# A nanobody against a Nudix hydrolase domain

Our target is a Nudix hydrolase domain-containing protein from the Terrabacteria group: MGRKDYYHEPDAPKPNSIIPAASAVVLNHDGKILLHKRKDNALWSLPGGAMELGESIEKTIIREVKEETGLDVMVEKLIGIYTDPGHLIAYDDGEIRQQFSICFECKVTGGELSVSDESHQVGFFGVEEIEQLDMHPAQRIRINDYLKQQDRAFIR

Our starting nanobody, numbered sequentially along the chain rather than by an antibody scheme: QVQLVESGGGLVQAGGSLRLSCAASGRTSSIYAMGWFRQAPGKEREFVAAIFGRSGNTYYADSVKGRFTISRDNAKNTVYLQMNSLKPEDTAVYYCAALVDDDDDDTPSFKTYWGQGTQVTVSS

This is the structural model for those sequences.
Amino acid sequence: MGRKDYYHEPDAPKPNSIIPAASAVVLNHDGKILLHKRKDNALWSLPGGAMELGESIEKTIIREVKEETGLDVMVEKLIGIYTDPGHLIAYDDGEIRQQFSICFECKVTGGELSVSDESHQVGFFGVEEIEQLDMHPAQRIRINDYLKQQDRAFIR
Amino acid sequence: QVQLVESGGGLVQAGGSLRLSCAASGRTSSIYAMGWFRQAPGKEREFVAAIFGRSGNTYYADSVKGRFTISRDNAKNTVYLQMNSLKPEDTAVYYCAALVDDDDDDTPSFKTYWGQGTQVTVSS
């Protein structure tokens, strides 16, 4: 349950784990971005999660979006790879995970928007609305990269 | 660079109140959020309260909700923690923290800065 994020801190614990994860900028027909407000920290976040054994990273993001938001999506392109070694996550079980996240641009192909057990709220937001939301810092970086509309994926 | 200086800690009887202050200096326009954490002897540092710089929204740990209030004076770049109805369980070193947005297009990142901490002791 407990999770602590460390951002470029001199006294941060040493990492002992790397788990590939995915996140998605999911767009609706109006070009708005899918976000969910997490119960564990009350911050707005992109849908996503850790890769499970036996699945590709593409399957990971499709599964995570479905589980968290009820929507079916397809991957359009890679936004970037995010491996900032200064961003660590410590869990209650002693895992200290360094970042390895792959962010995709996705579009909705079906499903019905629903609030999962992990979220207070879910919805689509325009760029101006997103600027006013309280977001997890890593998600802010990924959204800003998407908005730059660069053809080459970001390597972070 | 952001520097944080806490003040206002001390000894107080249960049921009493204290107000902690945290003055920020340096590149304060880059502060994304500020907040308070605490660490009791033999325990891990735990989140207490936070305030986001843009929205002004406040967030609290369940253990302090309804008793503590975080606020900010933008003119002074100072964040306050008003602690009411104090309990012996609130005894800890309280640390101010600032999450700073390093918006470098080549290497965007966030960095957390910490104060030195201030002792709060609640006697029964």

Every structure and every effect on binding you will meet here is computed, and none is measured.

## CDR3 and its neighbouring loops

Trial 1 takes the starting design as the baseline and applies p.Leu99Ala + p.Pro108Glu, both in the binder's CDR3. Leu99 rests against target Tyr7 and Pro137, and Pro108 against target Arg156. Following these mutations, the complex shows severely impaired predicted binding. The variant has no reliable placement, so we cannot read new contacts. Glutamate beside arginine sounds attractive, but we may be losing both leucine's hydrophobic bulk and proline's hold on the loop.

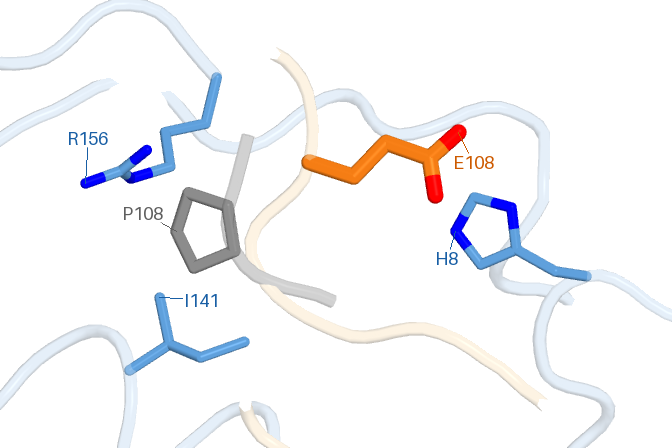
The p.Pro108Glu site with target His8, Ile141 and Arg156, showing the old side chain in gray, the new in orange and the target's residues in blue. Each close-up shows one of several predicted models, with close polar atoms joined by dashes; a bond that most other predictions lack is treated as absent in the text.

Trial 2 is p.Ser29Asp, at a CDR1 position with no consistent target contact. Were the binder to take this on, we would expect an improvement in binding, so it becomes the baseline. Asp29 also stays clear of the target. Elsewhere, binder Asn57 settles against target Asp134, and binder Ser109 against target His8. The effect may be indirect; contacts at the mutated position do not explain it.

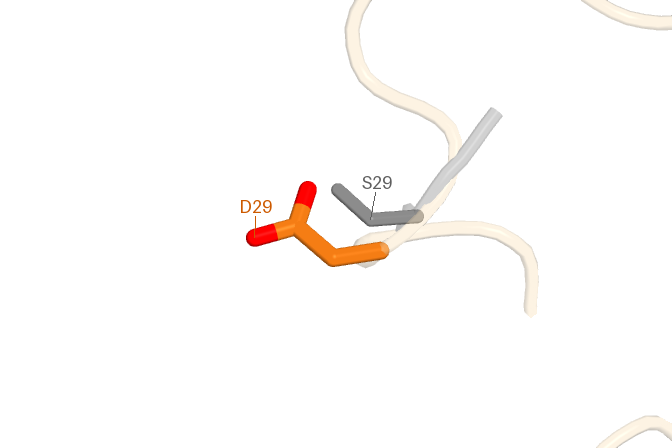
The p.Ser29Asp site, with no target residue near enough to draw.

Trial 3 combines p.Phe52Lys + p.Thr112Phe. In CDR2, Phe52 lies against target Leu43 and Asp134. In CDR3, Thr112 touches target Glu9 and shares a backbone hydrogen bond with target Tyr7. Under this variant, the interaction is predicted to be strongly disfavoured. No dependable complex emerges. Lysine could pair with aspartate, but it is probably a poor substitute for a flat ring against leucine. Either mutation could be responsible.

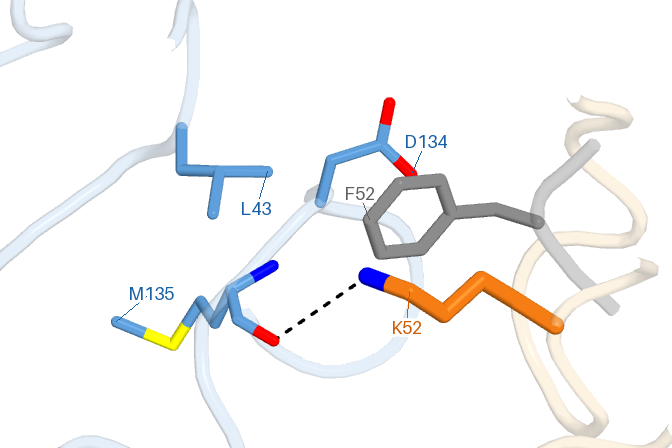
The p.Phe52Lys site with target Leu43, Asp134 and Met135.

Trial 4 is p.Phe52Pro + p.Tyr59Ser + p.Ser109Ala. Alongside Phe52, the binder's Tyr59 contacts target Ala42 and Asp134, hydrogen-bonding to the latter, while Ser109 touches target His8. If we test this, it should come out far behind the baseline in predicted binding. The nanobody sits differently, and none of the new residues keeps a stable contact. Removing both aromatic rings plausibly strips CDR2 of much of its binding surface.

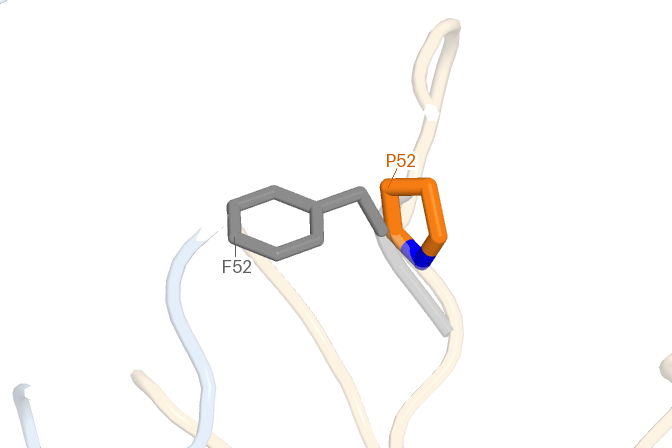
The p.Phe52Pro site in an overlay of the two designs, with no target residue near enough to draw.

In trial 5, the binder is changed by p.Gly53Ser + p.Phe110Tyr. Gly53 has no regular partner, whereas Phe110 nestles among target Tyr7, Pro137, Arg140 and Ile141. What follows for computed binding is essentially no net effect, and we keep the baseline. Ser53 finds no partner either. Tyr110 retains Pro137 and Ile141 but loses Tyr7 and Arg140. Meanwhile, binder Tyr59 reaches target Leu43, and binder Asn57 rests less closely on Asp134. The site seems to tolerate another aromatic ring, with no evident reward for the hydroxyl.

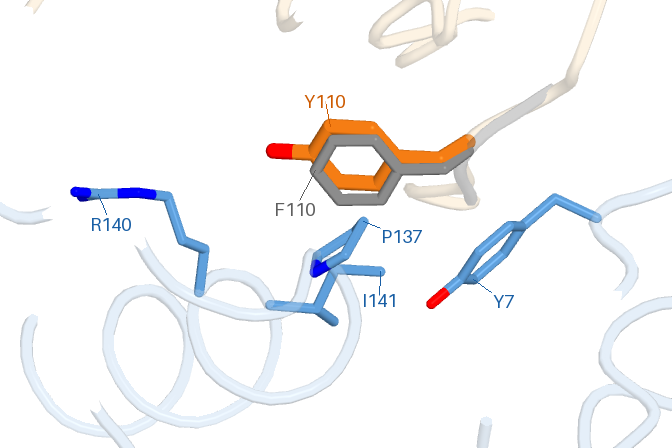
The p.Phe110Tyr site with target Tyr7, Pro137, Arg140 and Ile141.

## Around target Asp134 and the Tyr7 strand

Trial 6 brings p.Ser55Val + p.Asn57Met. Both original CDR2 residues hydrogen-bond to target Asp134, and Asn57 also leans against it. Following this pair of mutations, the modelled complex shows much weaker binding. We get no trustworthy pose. Neither new side chain can donate a hydrogen bond, so the likely problem is asking a carboxylate to give up water without offering polar partners in return.

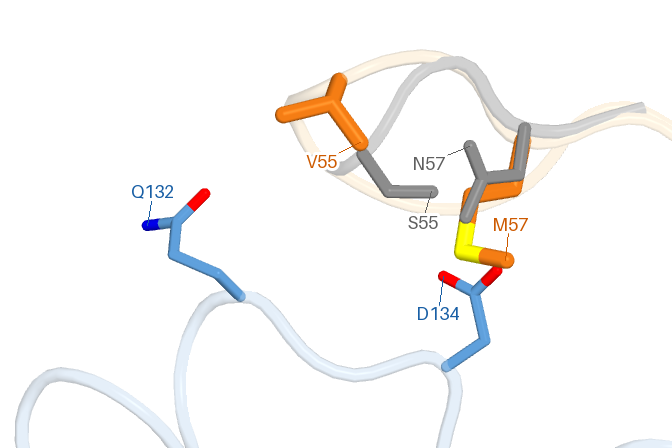
The p.Ser55Val + p.Asn57Met sites in an overlay of the two designs, with target Gln132 and Asp134.

Trial 7 is p.Gly53Ser + p.Arg54Asn + p.Thr112Trp. Gly53 is free of the target, Arg54 forms a salt bridge with target Glu131, and Thr112 has its backbone bond to target Tyr7 and its contact with Glu9. Were the binder to adopt all three, the predicted result would be better binding, and this is our new baseline.

Ser53 still has no partner. Asn54 hydrogen-bonds to the backbone of Glu131, and Trp112 to the backbone of Tyr7. Elsewhere on the binder, Tyr32 gains a hydrogen bond to target Arg140, Tyr59 meets Leu43, and Trp114 meets Pro10. In exchange, Tyr32 lets go of target Pro137, Leu99 lets go of Tyr7, and Asn57 loses its close packing with Asp134. The interface seems to resettle favourably even without that salt bridge, though we cannot credit any one mutation.

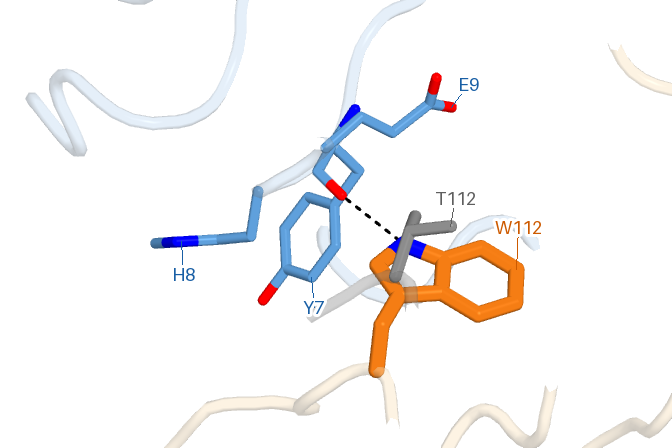
The p.Thr112Trp site with target Tyr7, His8 and Glu9.

Trial 8 applies p.Pro108Asp + p.Trp112Asp. Pro108 now lies against target Ile141 and Arg156, and Trp112 bonds to the target's Tyr7 backbone. Under this variant, we expect the interaction to be heavily disfavoured. The model cannot place the binder with confidence. CDR3 is already rich in aspartate, and adding more near target Asp145 and Glu9 may bring repulsion while sacrificing nonpolar surface.

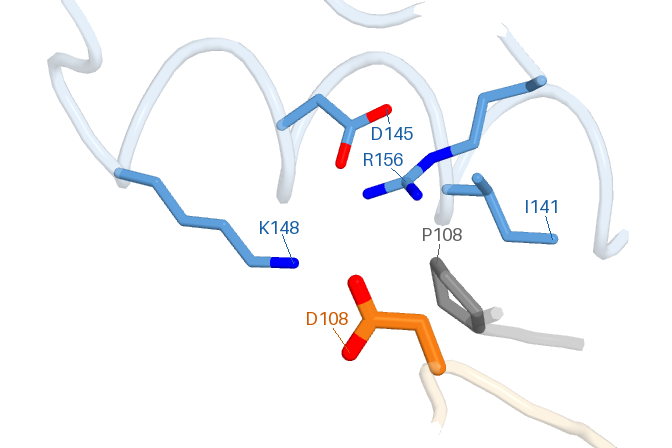
The p.Pro108Asp site in an overlay of the two designs, with target Ile141, Asp145, Lys148 and Arg156.

Trial 9 is p.Asn57Asp alone, at a residue that hydrogen-bonds to target Asp134. If tested, it should fall behind the baseline in predicted binding. The pose changes: Asp57 now forms a salt bridge with target Lys107, close to the like charge of target Glu76. Notice that the side chain keeps its shape but trades a hydrogen-bond donor for a negative charge. Repulsion from Asp134 probably undermines the original arrangement.

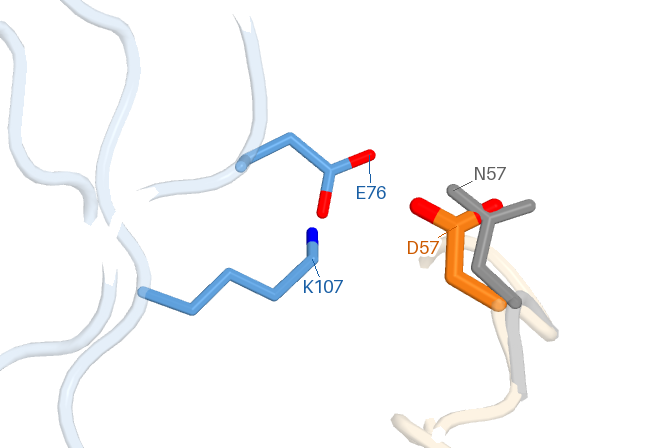
The p.Asn57Asp site in an overlay of the two designs, with target Glu76 and Lys107.

## The aromatic positions at the interface

In trial 10, we change the binder by p.Tyr59Val. Tyr59 lies against target Leu43 and Asp134 and hydrogen-bonds to Asp134. What follows is a large predicted impairment of binding. Val59 makes no lasting contact, although the binder's framework residue Phe37 picks up target Glu9. With a single mutation, we can assign the loss to this position. Valine is hydrophobic, but presumably too short, and it has no hydroxyl.

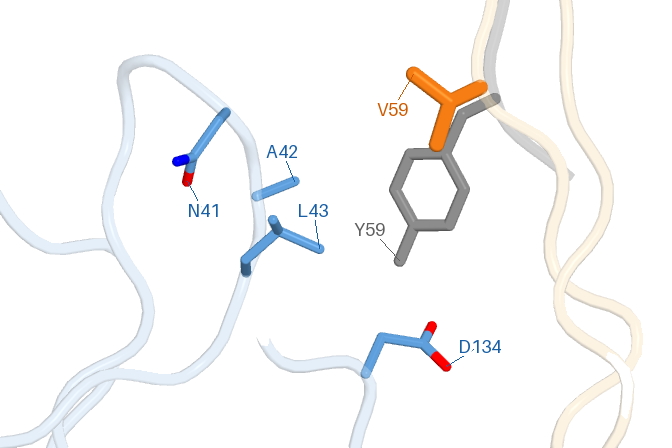
The p.Tyr59Val site with target Asn41, Ala42, Leu43 and Asp134.

Trial 11 is p.Tyr59Met + p.Pro108Asp + p.Phe110Met. Tyr59 contacts target Leu43 and Asp134, and Pro108 contacts Ile141 and Arg156. Phe110 sits among target Tyr7, Pro137, Arg140 and Ile141, with its backbone bonded to Tyr7. Following these mutations, the complex shows greatly impaired computed binding. In a different pose, Met59 meets target Gly31 and Val127, Asp108 meets Arg140, and Met110 meets Asn144 and Lys148. Flexible chains may be unable to reproduce the fit of the rings they replace.

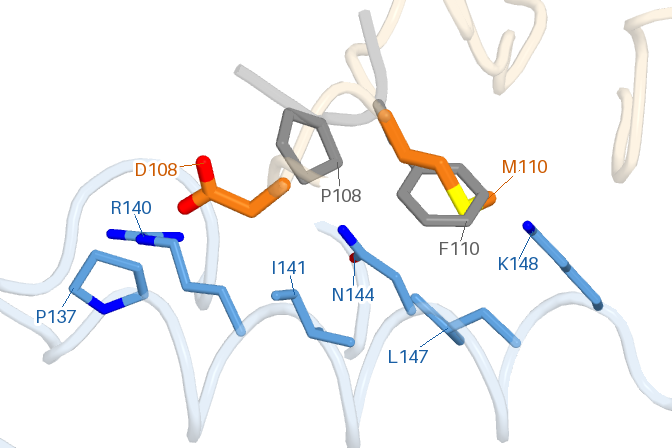
The p.Pro108Asp + p.Phe110Met sites in an overlay of the two designs, with target Pro137, Arg140, Ile141, Asn144, Leu147 and Lys148.

Trial 12 pairs p.Tyr32Phe + p.Leu99Phe. In CDR1, Tyr32 hydrogen-bonds to target Arg140 and the backbone of Met135, while Leu99 touches target Pro137. Were the binder to accept both, we would predict a major loss of binding. No convincing pose results. Phe32 lacks the hydroxyl that probably anchors tyrosine here, and Phe99 may crowd a space suited to leucine, but this trial cannot separate the two.

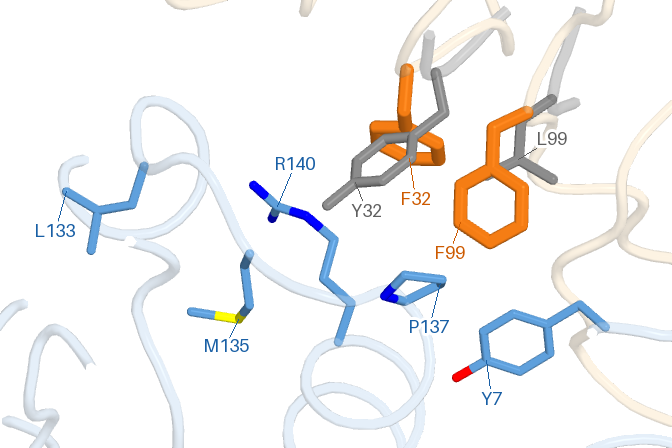
The p.Tyr32Phe + p.Leu99Phe sites with target Tyr7, Leu133, Met135, Pro137 and Arg140.

Trial 13 is p.Tyr59Arg + p.Asp106Asn. Tyr59 has its usual target partners, Leu43 and Asp134, and the backbone of Asp106 hydrogen-bonds to target Arg156. Under this variant, the modelled interaction is sharply disfavoured. Arg59 only grazes Leu43 and forms no salt bridge with Asp134, while Asn106 has no persistent contact. Binder Phe37 gains target Glu9 and Asn57 moves against Asp134, but Tyr32 loses its bond to Arg140. Opposite charge apparently cannot stand in for tyrosine's fit, though neutralising Asp106 may also matter.

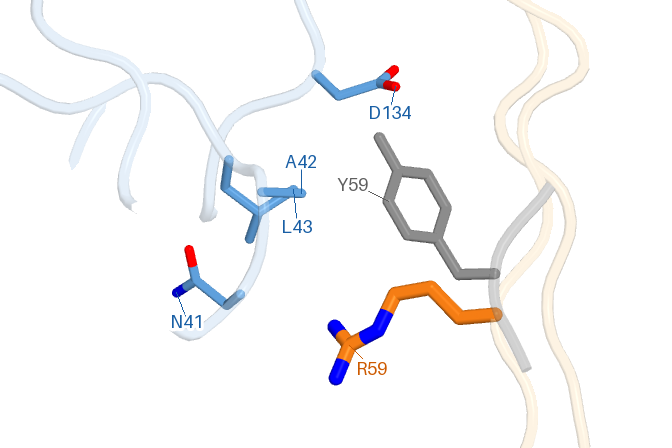
The p.Tyr59Arg site with target Asn41, Ala42, Leu43 and Asp134.

Trial 14 combines p.Phe52Arg + p.Tyr59Ile + p.Phe110Glu. Phe52 and Tyr59 cover target Leu43 and Asp134, and Phe110 occupies the patch formed by target Tyr7, Pro137, Arg140 and Ile141. If we try this, predicted binding should land well below the baseline. The binder finds no credible placement. Arginine and glutamate each have an opposite charge nearby, but that probably cannot repay the loss of aromatic surface in both loops.

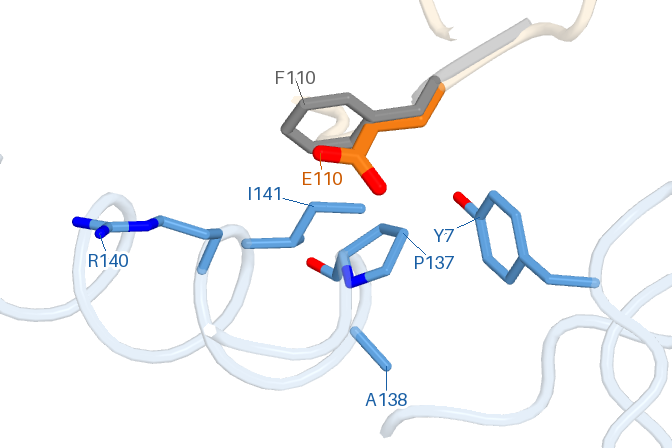
The p.Phe110Glu site in an overlay of the two designs, with target Tyr7, Pro137, Ala138, Arg140 and Ile141.

Trial 15 changes the binder by p.Tyr59Gln alone, again at the ring that touches target Leu43 and bonds to Asp134. The computed consequence is a steep drop in binding. No reliable complex forms in the model. Glutamine can donate a hydrogen bond, so donation alone seems insufficient. Taken with valine, this suggests the position needs ring and hydroxyl together, although we have no phenylalanine variant to test the hydroxyl separately.

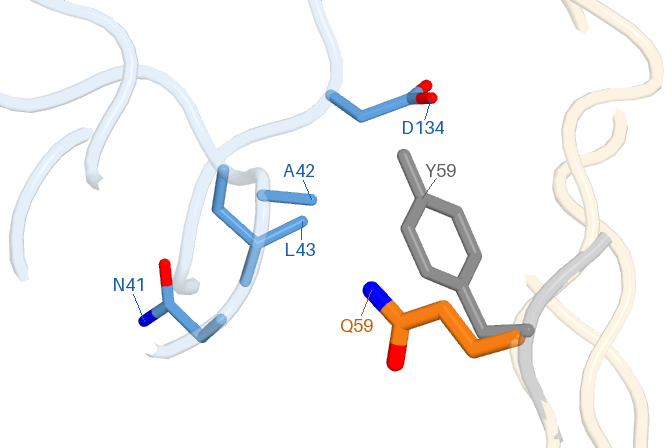
The p.Tyr59Gln site in an overlay of the two designs, with target Asn41, Ala42, Leu43 and Asp134.

## Along CDR3 towards target Arg156

Trial 16 is p.Phe52Arg + p.Ser109Tyr. Phe52 rests on target Leu43 and Asp134, while Ser109 just brushes target Tyr7 and Ile141. Following these mutations, the complex shows badly impaired predicted binding. Its arrangement is too uncertain to interpret. Every variant lacking Phe52 has fared poorly, which points towards that ring, but each carries other mutations, and here a bulky Tyr109 could also disturb CDR3.

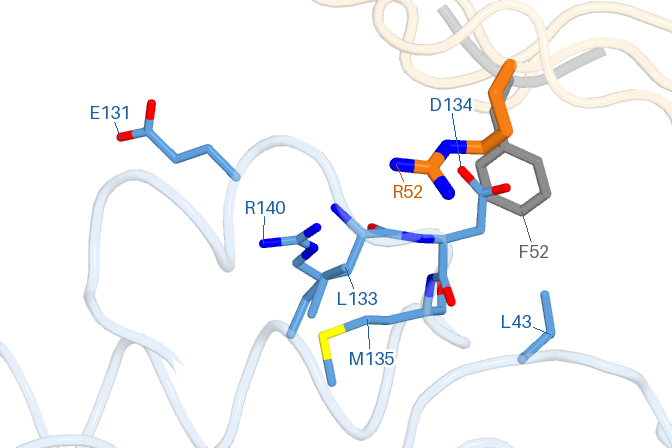
The p.Phe52Arg site in an overlay of the two designs, with target Leu43, Glu131, Leu133, Asp134, Met135 and Arg140.

Trial 17 is p.Ala33Leu + p.Thr107Ser. Ala33, in CDR1, has no regular target contact, and Thr107 only skims target Arg156. Were the binder to take on this pair, the expected result would be improved binding, and we carry both forward. Leu33 still has no target partner, and Ser107 touches Arg156 just as lightly. Leucine might support the loops from within, but the contacts do not explain the gain.

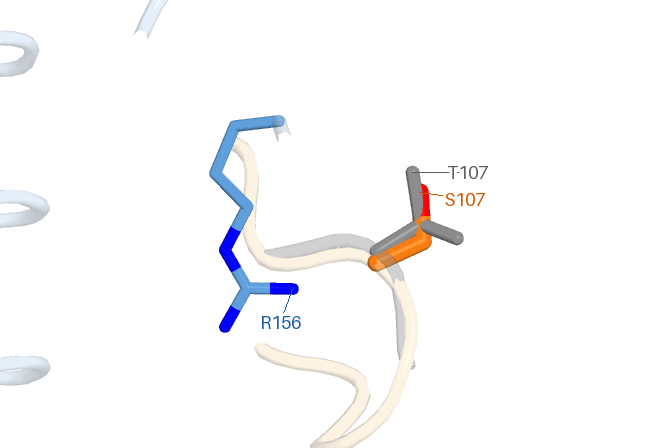
The p.Thr107Ser site with target Arg156.

## The whole interface

That gives us our best design, carrying p.Ser29Asp + p.Ala33Leu + p.Gly53Ser + p.Arg54Asn + p.Thr107Ser + p.Thr112Trp. Its interface is confidently modelled, and its predicted binding is far better than at the start.

Here is its sequence: QVQLVESGGGLVQAGGSLRLSCAASGRTDSIYLMGWFRQAPGKEREFVAAIFSNSGNTYYADSVKGRFTISRDNAKNTVYLQMNSLKPEDTAVYYCAALVDDDDDDSPSFKWYWGQGTQVTVSS

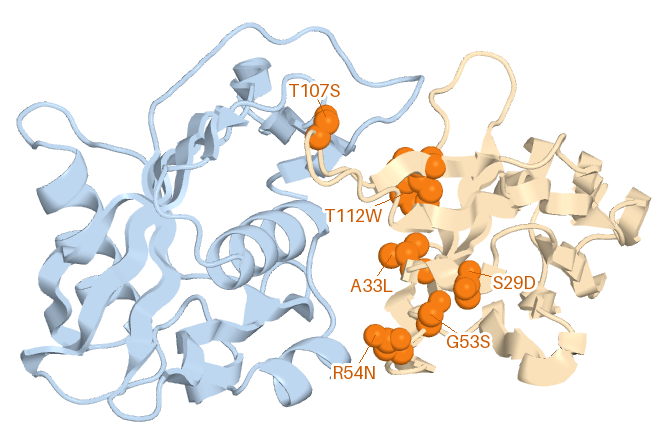
The final complex, with the target in pale blue, the binder in pale orange and the side chains that differ from the start as orange spheres.

So what does this target want? Around its Leu43 and Asp134, the predictions favour aromatic rings at binder positions 52 and 59, with the clearest evidence for Tyr59. They also favour small, neutral hydrogen-bond donors facing Asp134, as Ser55 and Asn57 provide.

Around target Tyr7, Pro137 and Ile141, they favour nonpolar shapes from the binder: Leu99, Pro108 and an aromatic ring at 110. Binder Tyr32 adds hydrogen bonds to target Met135 and Arg140, while Asn54 and Trp112 bond to the target's backbone at Glu131 and Tyr7. Most of this evidence comes from combined mutations, so hold the individual assignments loosely.

The predictions argue against an acid at binder position 57 and, less directly, at 108. They also argue against nonpolar replacements for the donors at 55 and 57, and against trading interface rings for small, flexible or charged side chains, even beside an opposite charge. What they favour is keeping those central contacts intact and adjusting the positions around them.